# Shaping a nanobody against a BON domain protein

The target is a BON domain-containing protein from Actinomycetota. The site is one face of a helix, along with the loops beside it.

Target sequence: MKGGGPAERGQPDHYLVQHVREALAADPRVGELHVEVTMAGDRVFITGAVPSEERRTVIAAVVEELLPDHEVSNHVTVEPISGVPEVEQLG

Starting nanobody: QVQLQESGGGLVQAGGSLRLSCAASGRTSSVNGMGWFRQAPGKEREFVAAIGFVLGRTNYADSVKGRFTISRDNAKNTVYLQMNSLKPEDTAVYYCAAGPSFKNPGNFEYWGQGTQVTVSS

Backbone model:
């Protein structure tokens, strides 16, 4: 189904949000991070704070894989934990 | 940087099978999806298959659905493309691709050098 008819996209938002939350909780890279997921129509919003850009990227990857037909708005911020200068990996 | 190394291409008779492999190395912690593309002479590169690393979700081009299977070795950053019931029109250079997420075909960032698959009648 290429984007699906209304019935296939018509799953209740609460059901889809629950699937996203479960997938995030199950991923060992981000499962301990507290982010919030909300949904409005074809858009998914992710908010919260994480210690690195890599973690922020993984969160979006989880949501995009689960919901390939939704537009993901990644509003997660990066708040590094370093009290001593460290080299962050980009990418 | 992520480096991708394809292997497993070759010459095979129509109706036969072949398995391609793609190993990813380098900064692979940012790789959350991989896929295969192909390009026949004189044609544009086209999507074949992709797999997401988070849920294992797969996607296939209509032309290969039911004949090709993409899979991943979870212990390694390696994906495979099992190609069954091969046809002469499957003849192409097959490219491995990788990116930060499972996305539509146009969003992969890293590409291998390609491996030739030739299907004879």
């Amino acid at each position: 189904m290429k984007g699906g008819g209304p019935a296939e996209r018509g799953q209740p938002d609460h059901y889809l949000v629950q699937h996203v939350r479960e997938a995030l909780a199950a991923d060992p890279r981000v499962g301990e991070l507290h982010v919030e997921v909300t949904m409005a129509g074809d858009r998914v919003f992710i908010t919260g704070a994480v210690p690195s850009e890599e973690r922020r990227t993984v969160i979006a990857a989880v949501v995009e894989e689960l919901l390939p037909d939704h537009e993901v708005s990644n509003h997660v911020t990066v708040e590094p934990i370093s009290g001593v200068p460290e080299v962050e990996q980009l990418g | 940087q992520v480096q991708l190394q394809e292997s497993g291409g070759g010459l095979v008779q129509a109706g036969g099978s072949l398995r391609l492999s793609c190993a990813a190395s380098g900064r692979t912690s940012s790789v959350n999806g991989m896929g295969w593309f192909r390009q026949a002479p004189g044609k544009e590169r086209e999507f074949v298959a992709a797999i997401g690393f988070v849920l294992g979700r797969t996607n296939y081009a209509d032309s290969v659905k039911g004949r090709f299977t993409i899979s991943r070795d979870n212990a390694k950053n390696t994906v495979y493309l099992q190609m069954n019931s091969l046809k002469p029109e499957d003849t192409a250079v097959y490219y491995c691709a990788a990116g930060p997420s499972f996305k539509n075909p146009g969003n992969f960032e890293y590409w291998g050098q390609g491996t030739q698959v030739t299907v004879s009648s």

Numbering runs sequentially along each chain and follows no antibody scheme. All structures and binding effects here are computed rather than measured, so they may be mistaken. Each mutant is compared with its parent, the best design up to that point. The starting nanobody has no reliably modelled position on the target.

## 1. N32H + S101R

Given N32H + S101R, the nanobody will likely bind the target better. A defined complex appears. H32, in CDR1, lies against the target's helix at T57, V58 and A61. R101, in CDR3, forms a salt bridge with target E64 and hydrogen-bonds to the backbone of target V72. Either change could be responsible, and both are carried forward.

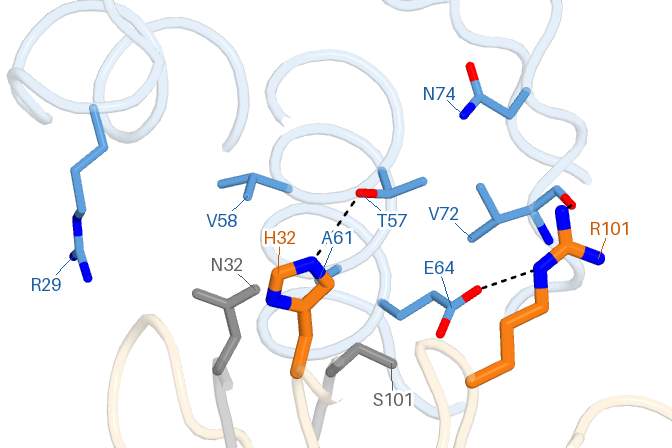
N32H + S101R near target T57, V58, A61, E64 and V72, with old side chains gray, new ones orange and target residues blue. Each close-up shows one of several predicted models, with close polar atoms joined by dashes; only those that persist from model to model count as bonds in the text.

## 2. F53L

Following F53L, the nanobody is predicted to bind less tightly. The CDR2 phenylalanine only grazes target R29 and E65, yet with leucine the complex becomes uncertain. Such light contact does not explain the loss. F53 stays.

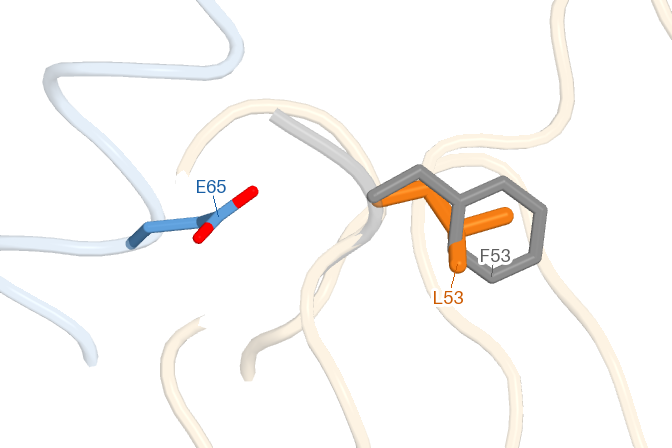
F53L beside target E65.

## 3. F53L + F102L

With F53L + F102L introduced, predicted affinity falls. In CDR3, F102 rests on target E64 and E65, and leucine offers less flat surface to cover them. No dependable pose emerges, but F53L does that alone, so F102L cannot be judged separately. The parent is kept.

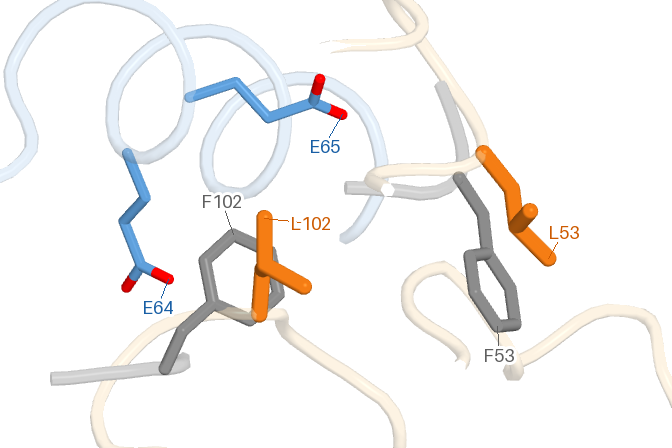
F53L + F102L beside target E64 and E65.

## 4. H32Y + V54W

The interface after H32Y + V54W is predicted to be less stable. The parent's H32 already fits against the helix, and its V54, in CDR2, contacts target V58 and V62. Both replacements are bulkier, and the model no longer settles on a placement. Crowding at either position is plausible. Neither change is kept.

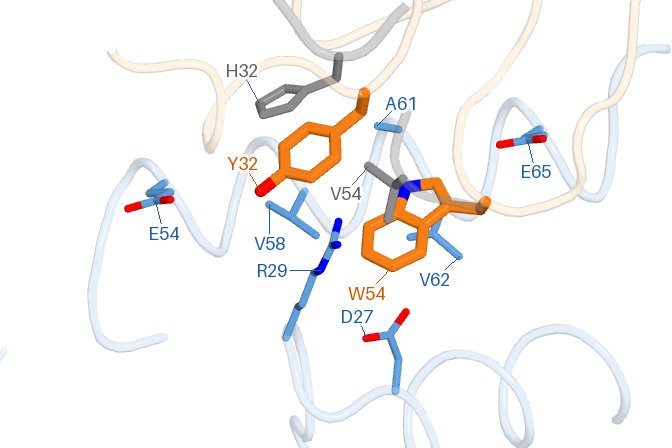
H32Y + V54W among target R29, V58, A61, V62 and E65.

## 5. G52K

For G52K, the prediction is that binding deteriorates sharply. G52 of CDR2 only brushes target E65. Lysine might seem a natural partner for that glutamate, but no credible complex forms. The loop may need glycine's small size or backbone freedom, and G52 remains.

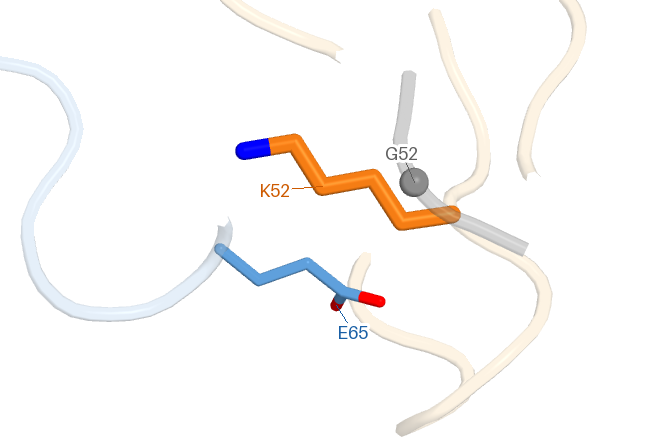
G52K next to target E65.

## 6. V54I + L55Y + R57A

Computed for V54I + L55Y + R57A: tighter binding. I54 now leans on target R29, A61, V62 and E65, though it gives up valine's contact with V58 and backbone hydrogen bond to R29. Y55 adds target V62 to leucine's contacts with E65 and L66. A57 keeps its backbone bond to target E65 and also nestles against it.

The binder's F53 and F102 gain backbone bonds to target E65 and E64 respectively, while its K103 loses a salt bridge to target D69. Fuller coverage of the helix probably outweighs the losses. This mutant becomes the parent.

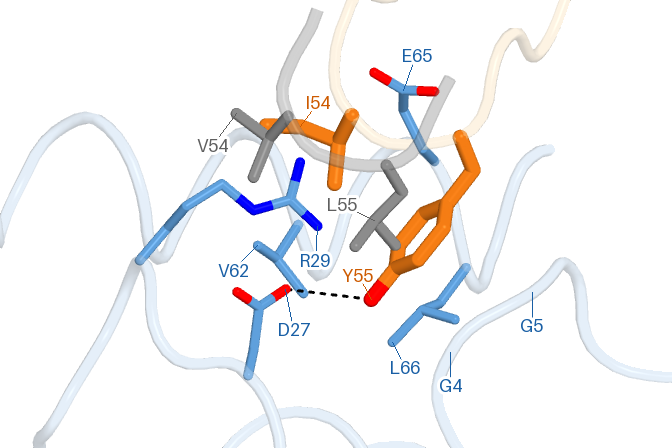
V54I and L55Y among target R29, V62, E65 and L66.

## 7. Y55S

If the nanobody is given Y55S, it will likely bind far worse. Serine retains a hydroxyl but lacks the ring that covers target V62, E65 and L66, and the pose is no longer well defined. The ring's broad surface seems important, and Y55 stays.

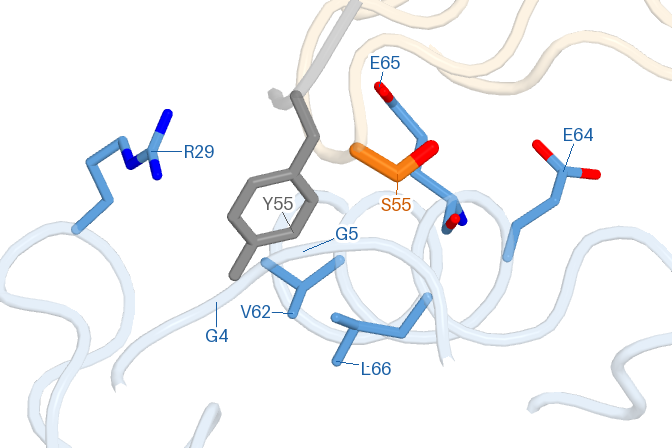
Y55S laid onto the parent's pose, near target V62, E65 and L66.

## 8. I54V + Y55L

Following I54V + Y55L, the nanobody is expected to bind less tightly. This reverses two changes from mutant 6 while keeping A57. V54 regains its backbone bond to target R29 but stops packing against A61 and E65, and L55 loses target V62. The binder's F102 and K103 also lose backbone bonds to target E64. The larger pair apparently fills this surface better and is retained.

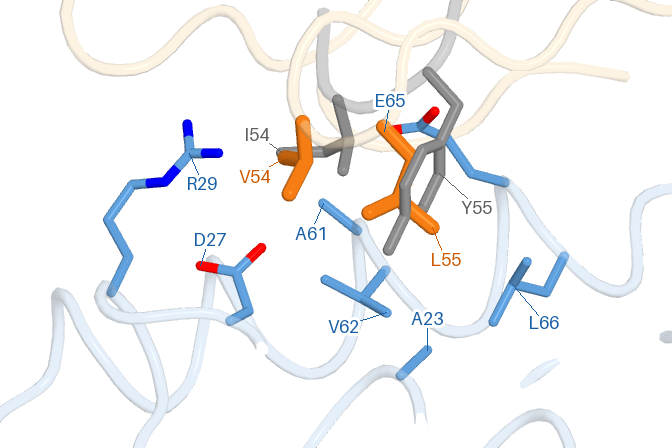
I54V + Y55L near target R29, A61, V62, E65 and L66.

## 9. G52Y + I54F

With G52Y + I54F introduced, modelled affinity drops. Rings replace both the glycine near target E65 and the isoleucine seated among target R29, A61 and V62, and the placement becomes unreliable. Excess bulk would fit mutants 4 and 5 too, though either ring could be at fault. The parent stands.

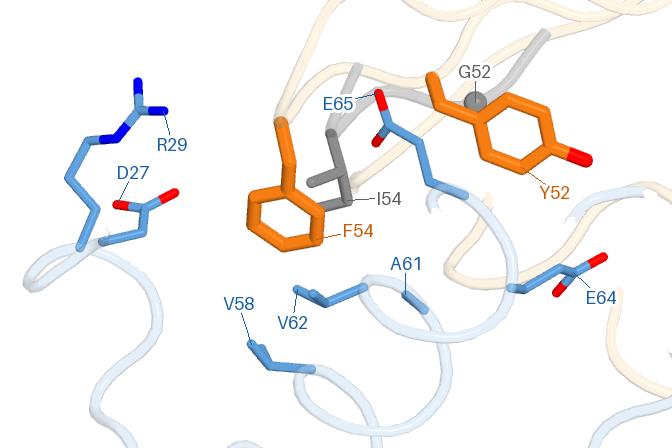
G52Y + I54F near target R29, A61, V62 and E65.

## 10. S29T + Y55H + A57T

The interface after S29T + Y55H + A57T is predicted to be much less stable. No convincing pose remains. The binder's S29, in CDR1, has only marginal contact with target E54, so suspicion falls on the other two changes. Histidine is a smaller, more polar cover for target V62 and L66, and threonine adds a branch beside target E65. None is tested alone, and all are discarded.

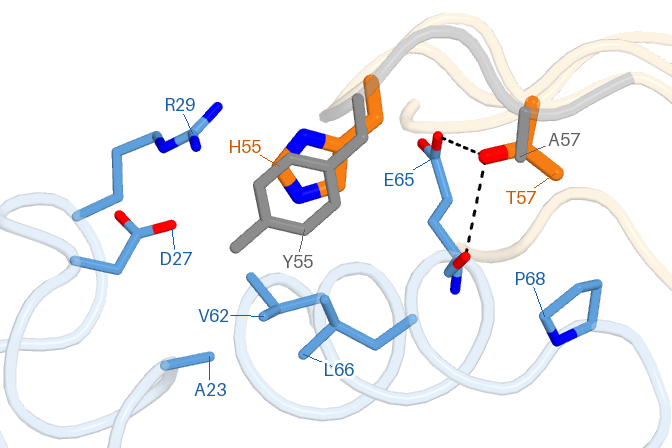
Y55H and A57T near target V62, E65 and L66.

## 11. F53L + F102Y

For F53L + F102Y, the prediction is that binding improves. L53 preserves the backbone bond to target E65. Y102 still lies on target E64 and E65 but loses the backbone bond to E64, and the binder's I54 stops packing on E65. These contacts do not account for the gain.

F53L was unfavorable in mutant 2, so its effect may depend on its surroundings, or tyrosine may compensate for it. Both changes enter the parent.

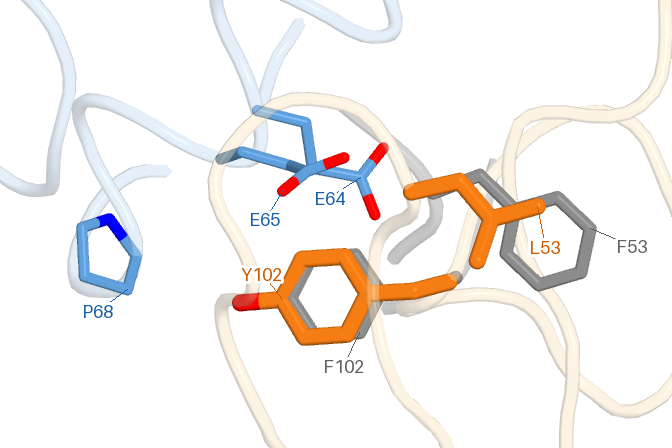
F53L + F102Y beside target E64, E65 and P68.

## 12. R101S

Computed for R101S: stronger binding. Restoring the original serine trades the salt bridge with target E64 for a hydrogen bond and adds contact with target A61. The binder's Y102 loses contact with target E64, and K103 exchanges its backbone bond to E64 for a bond to the backbone of target L67.

An exposed salt bridge often contributes little because water competes for both charges, and a short side chain may let CDR3 settle more comfortably. S101 is carried forward.

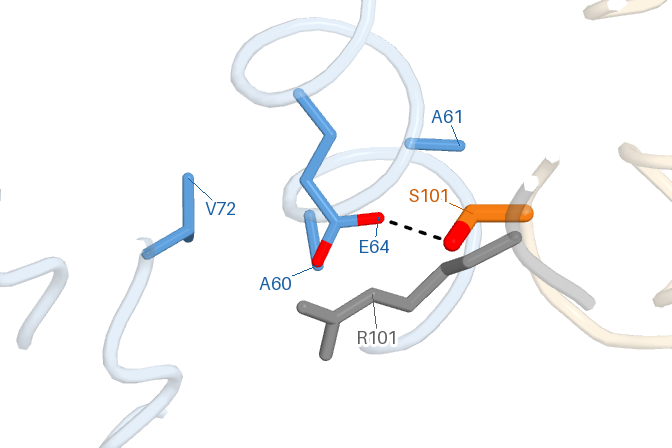
R101S near target A60, A61, E64 and V72.

## 13. Y102R

Given Y102R, the nanobody will likely bind much more weakly. Tyrosine rests against target E65, whereas arginine only skims target E64, E65 and P68, forming no salt bridge with either glutamate. A flat ring appears more useful here than an opposite charge. Y102 stays.

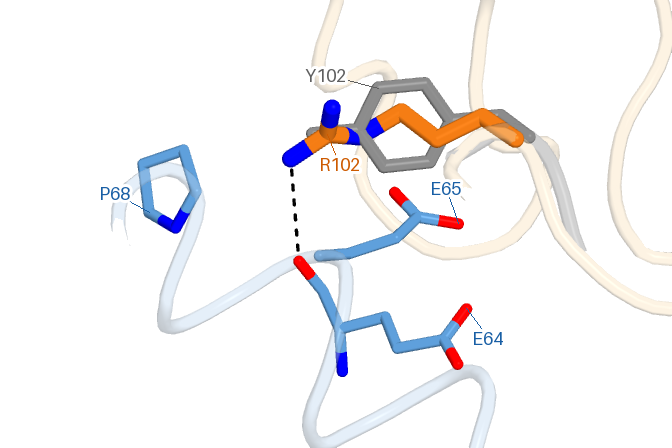
Y102R beside target E64, E65 and P68.

## 14. S30A + I54D

Following S30A + I54D, the nanobody is predicted to bind less tightly. A30, in CDR1, loses serine's faint contact with target E54 and T57. D54 gains a salt bridge to target R29, but gives up isoleucine's packing on A61 and V62 and puts a negative charge near E65. Lost nonpolar contact and repulsion are the likely costs, although S30A may contribute. The parent is kept.

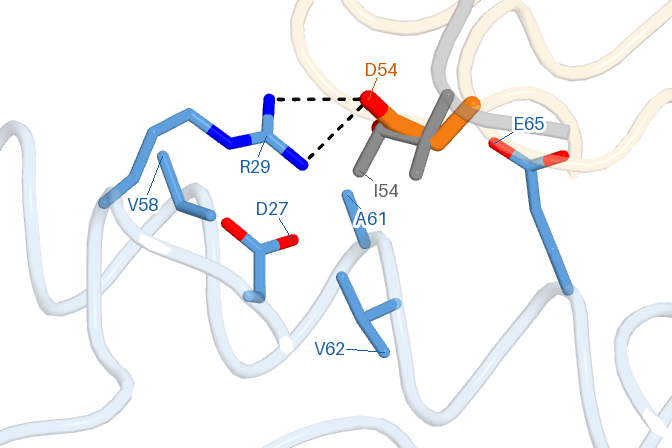
I54D among target R29, A61, V62 and E65.

## 15. I54L + G56D

With I54L + G56D introduced, predicted affinity rises. Leucine branches farther from the backbone than isoleucine, and L54 reaches target V58 as well as R29, A61 and V62. It also adds a backbone bond to R29. D56 keeps glycine's backbone bond to target E65, and neighboring Y55 gains a hydrogen bond to target D27. The new contacts suggest a better-seated CDR2, without showing which change deserves the credit. Both are carried forward.

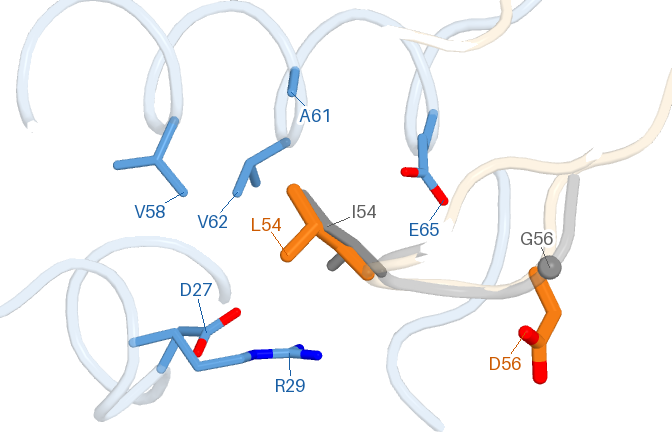
I54L + G56D near target D27, R29, V58, A61, V62 and E65.

## 16. H32Q

The interface after H32Q is predicted to be less stable. Histidine spans target T57, V58 and A61, while glutamine holds only A61, and the binder's S101 loses its own contact with that alanine. A compact ring probably covers this stretch of helix better than a flexible amide. H32 is retained.

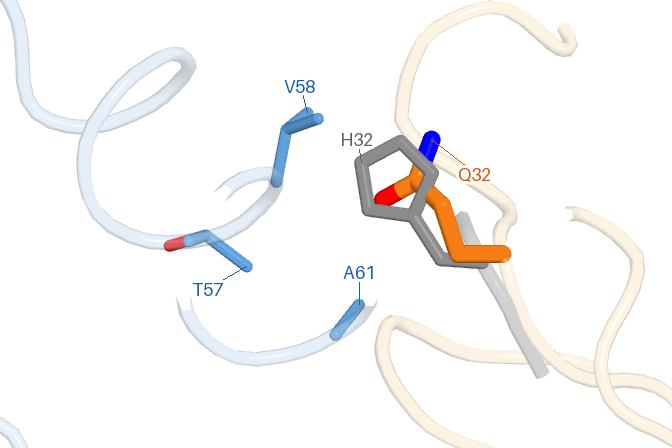
H32Q against target T57, V58 and A61.

## 17. Y55L

For Y55L, the prediction is that binding deteriorates greatly. Leucine keeps contact with target E65 and L66 but loses G4, V62 and the hydrogen bond to D27. The binder's H32, L54 and S101 each lose a helix contact too. This single change suggests that tyrosine helps seat the wider interface, and Y55 stays.

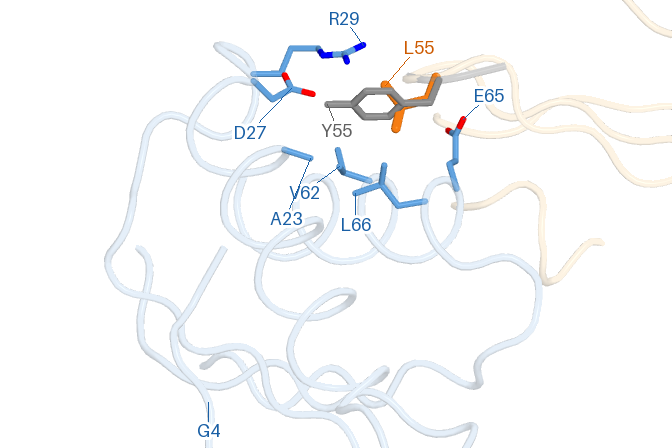
Y55L among target G4, D27, V62, E65 and L66.

## 18. S29Y + P100I + S101N

Computed for S29Y + P100I + S101N: weaker binding. Y29 loses the hydrogen bond that serine now makes to target E54. In CDR3, I100 stays as peripheral as proline. N101 touches target E64 but lacks serine's hydrogen bond to it and contact with A61. The binder's K103 gains a salt bridge to target E64, which apparently cannot offset these losses. The parent stands.

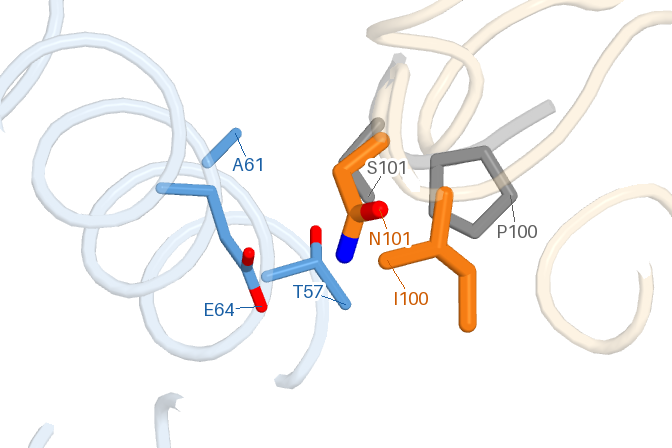
P100I and S101N near target T57, A61 and E64.

## What this target wants

The best design overall is mutant 15, which has a confidently modelled interface and is predicted to bind far better than the start. Its net changes are N32H + F53L + V54L + L55Y + G56D + R57A + F102Y.

Final nanobody: QVQLQESGGGLVQAGGSLRLSCAASGRTSSVHGMGWFRQAPGKEREFVAAIGLLYDATNYADSVKGRFTISRDNAKNTVYLQMNSLKPEDTAVYYCAAGPSYKNPGNFEYWGQGTQVTVSS

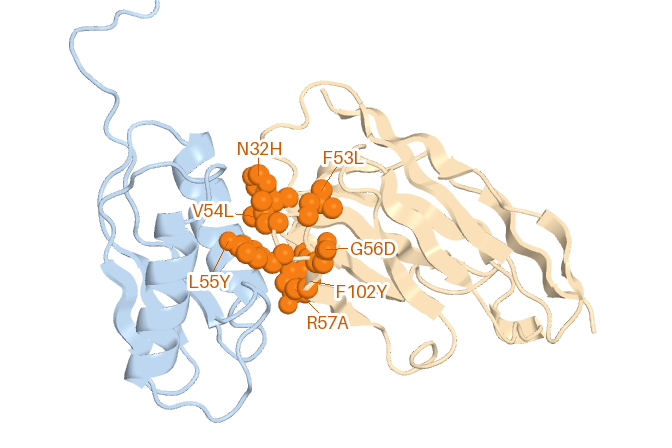
The final complex, with the target pale blue, the binder pale orange and side chains that differ from the start as orange spheres.

The predictions favor a CDR2 loop whose backbone, from binder positions 53 through 57, hydrogen-bonds to target E65. Position 54 suits a medium-sized aliphatic side chain, here leucine, against target R29, V58, A61 and V62. Position 55 strongly favors tyrosine, its ring covering target V62 and L66 and its hydroxyl able to reach D27.

Elsewhere, they favor histidine at 32 against the helix, a small hydrogen-bonding serine at 101 beside target E64, and an aromatic ring at 102 over target E65. The binder's S29 and K103, both unchanged, add hydrogen bonds to target E54 and to the loop following the helix, respectively.

The predictions argue against enlarging G52, shrinking Y55 and, less certainly, placing a large ring or an acid at 54. They also discourage adding positive charge merely because the site is acidic: lysine at 52 and arginine at 101 or 102 each fare worse than a neutral residue when compared directly.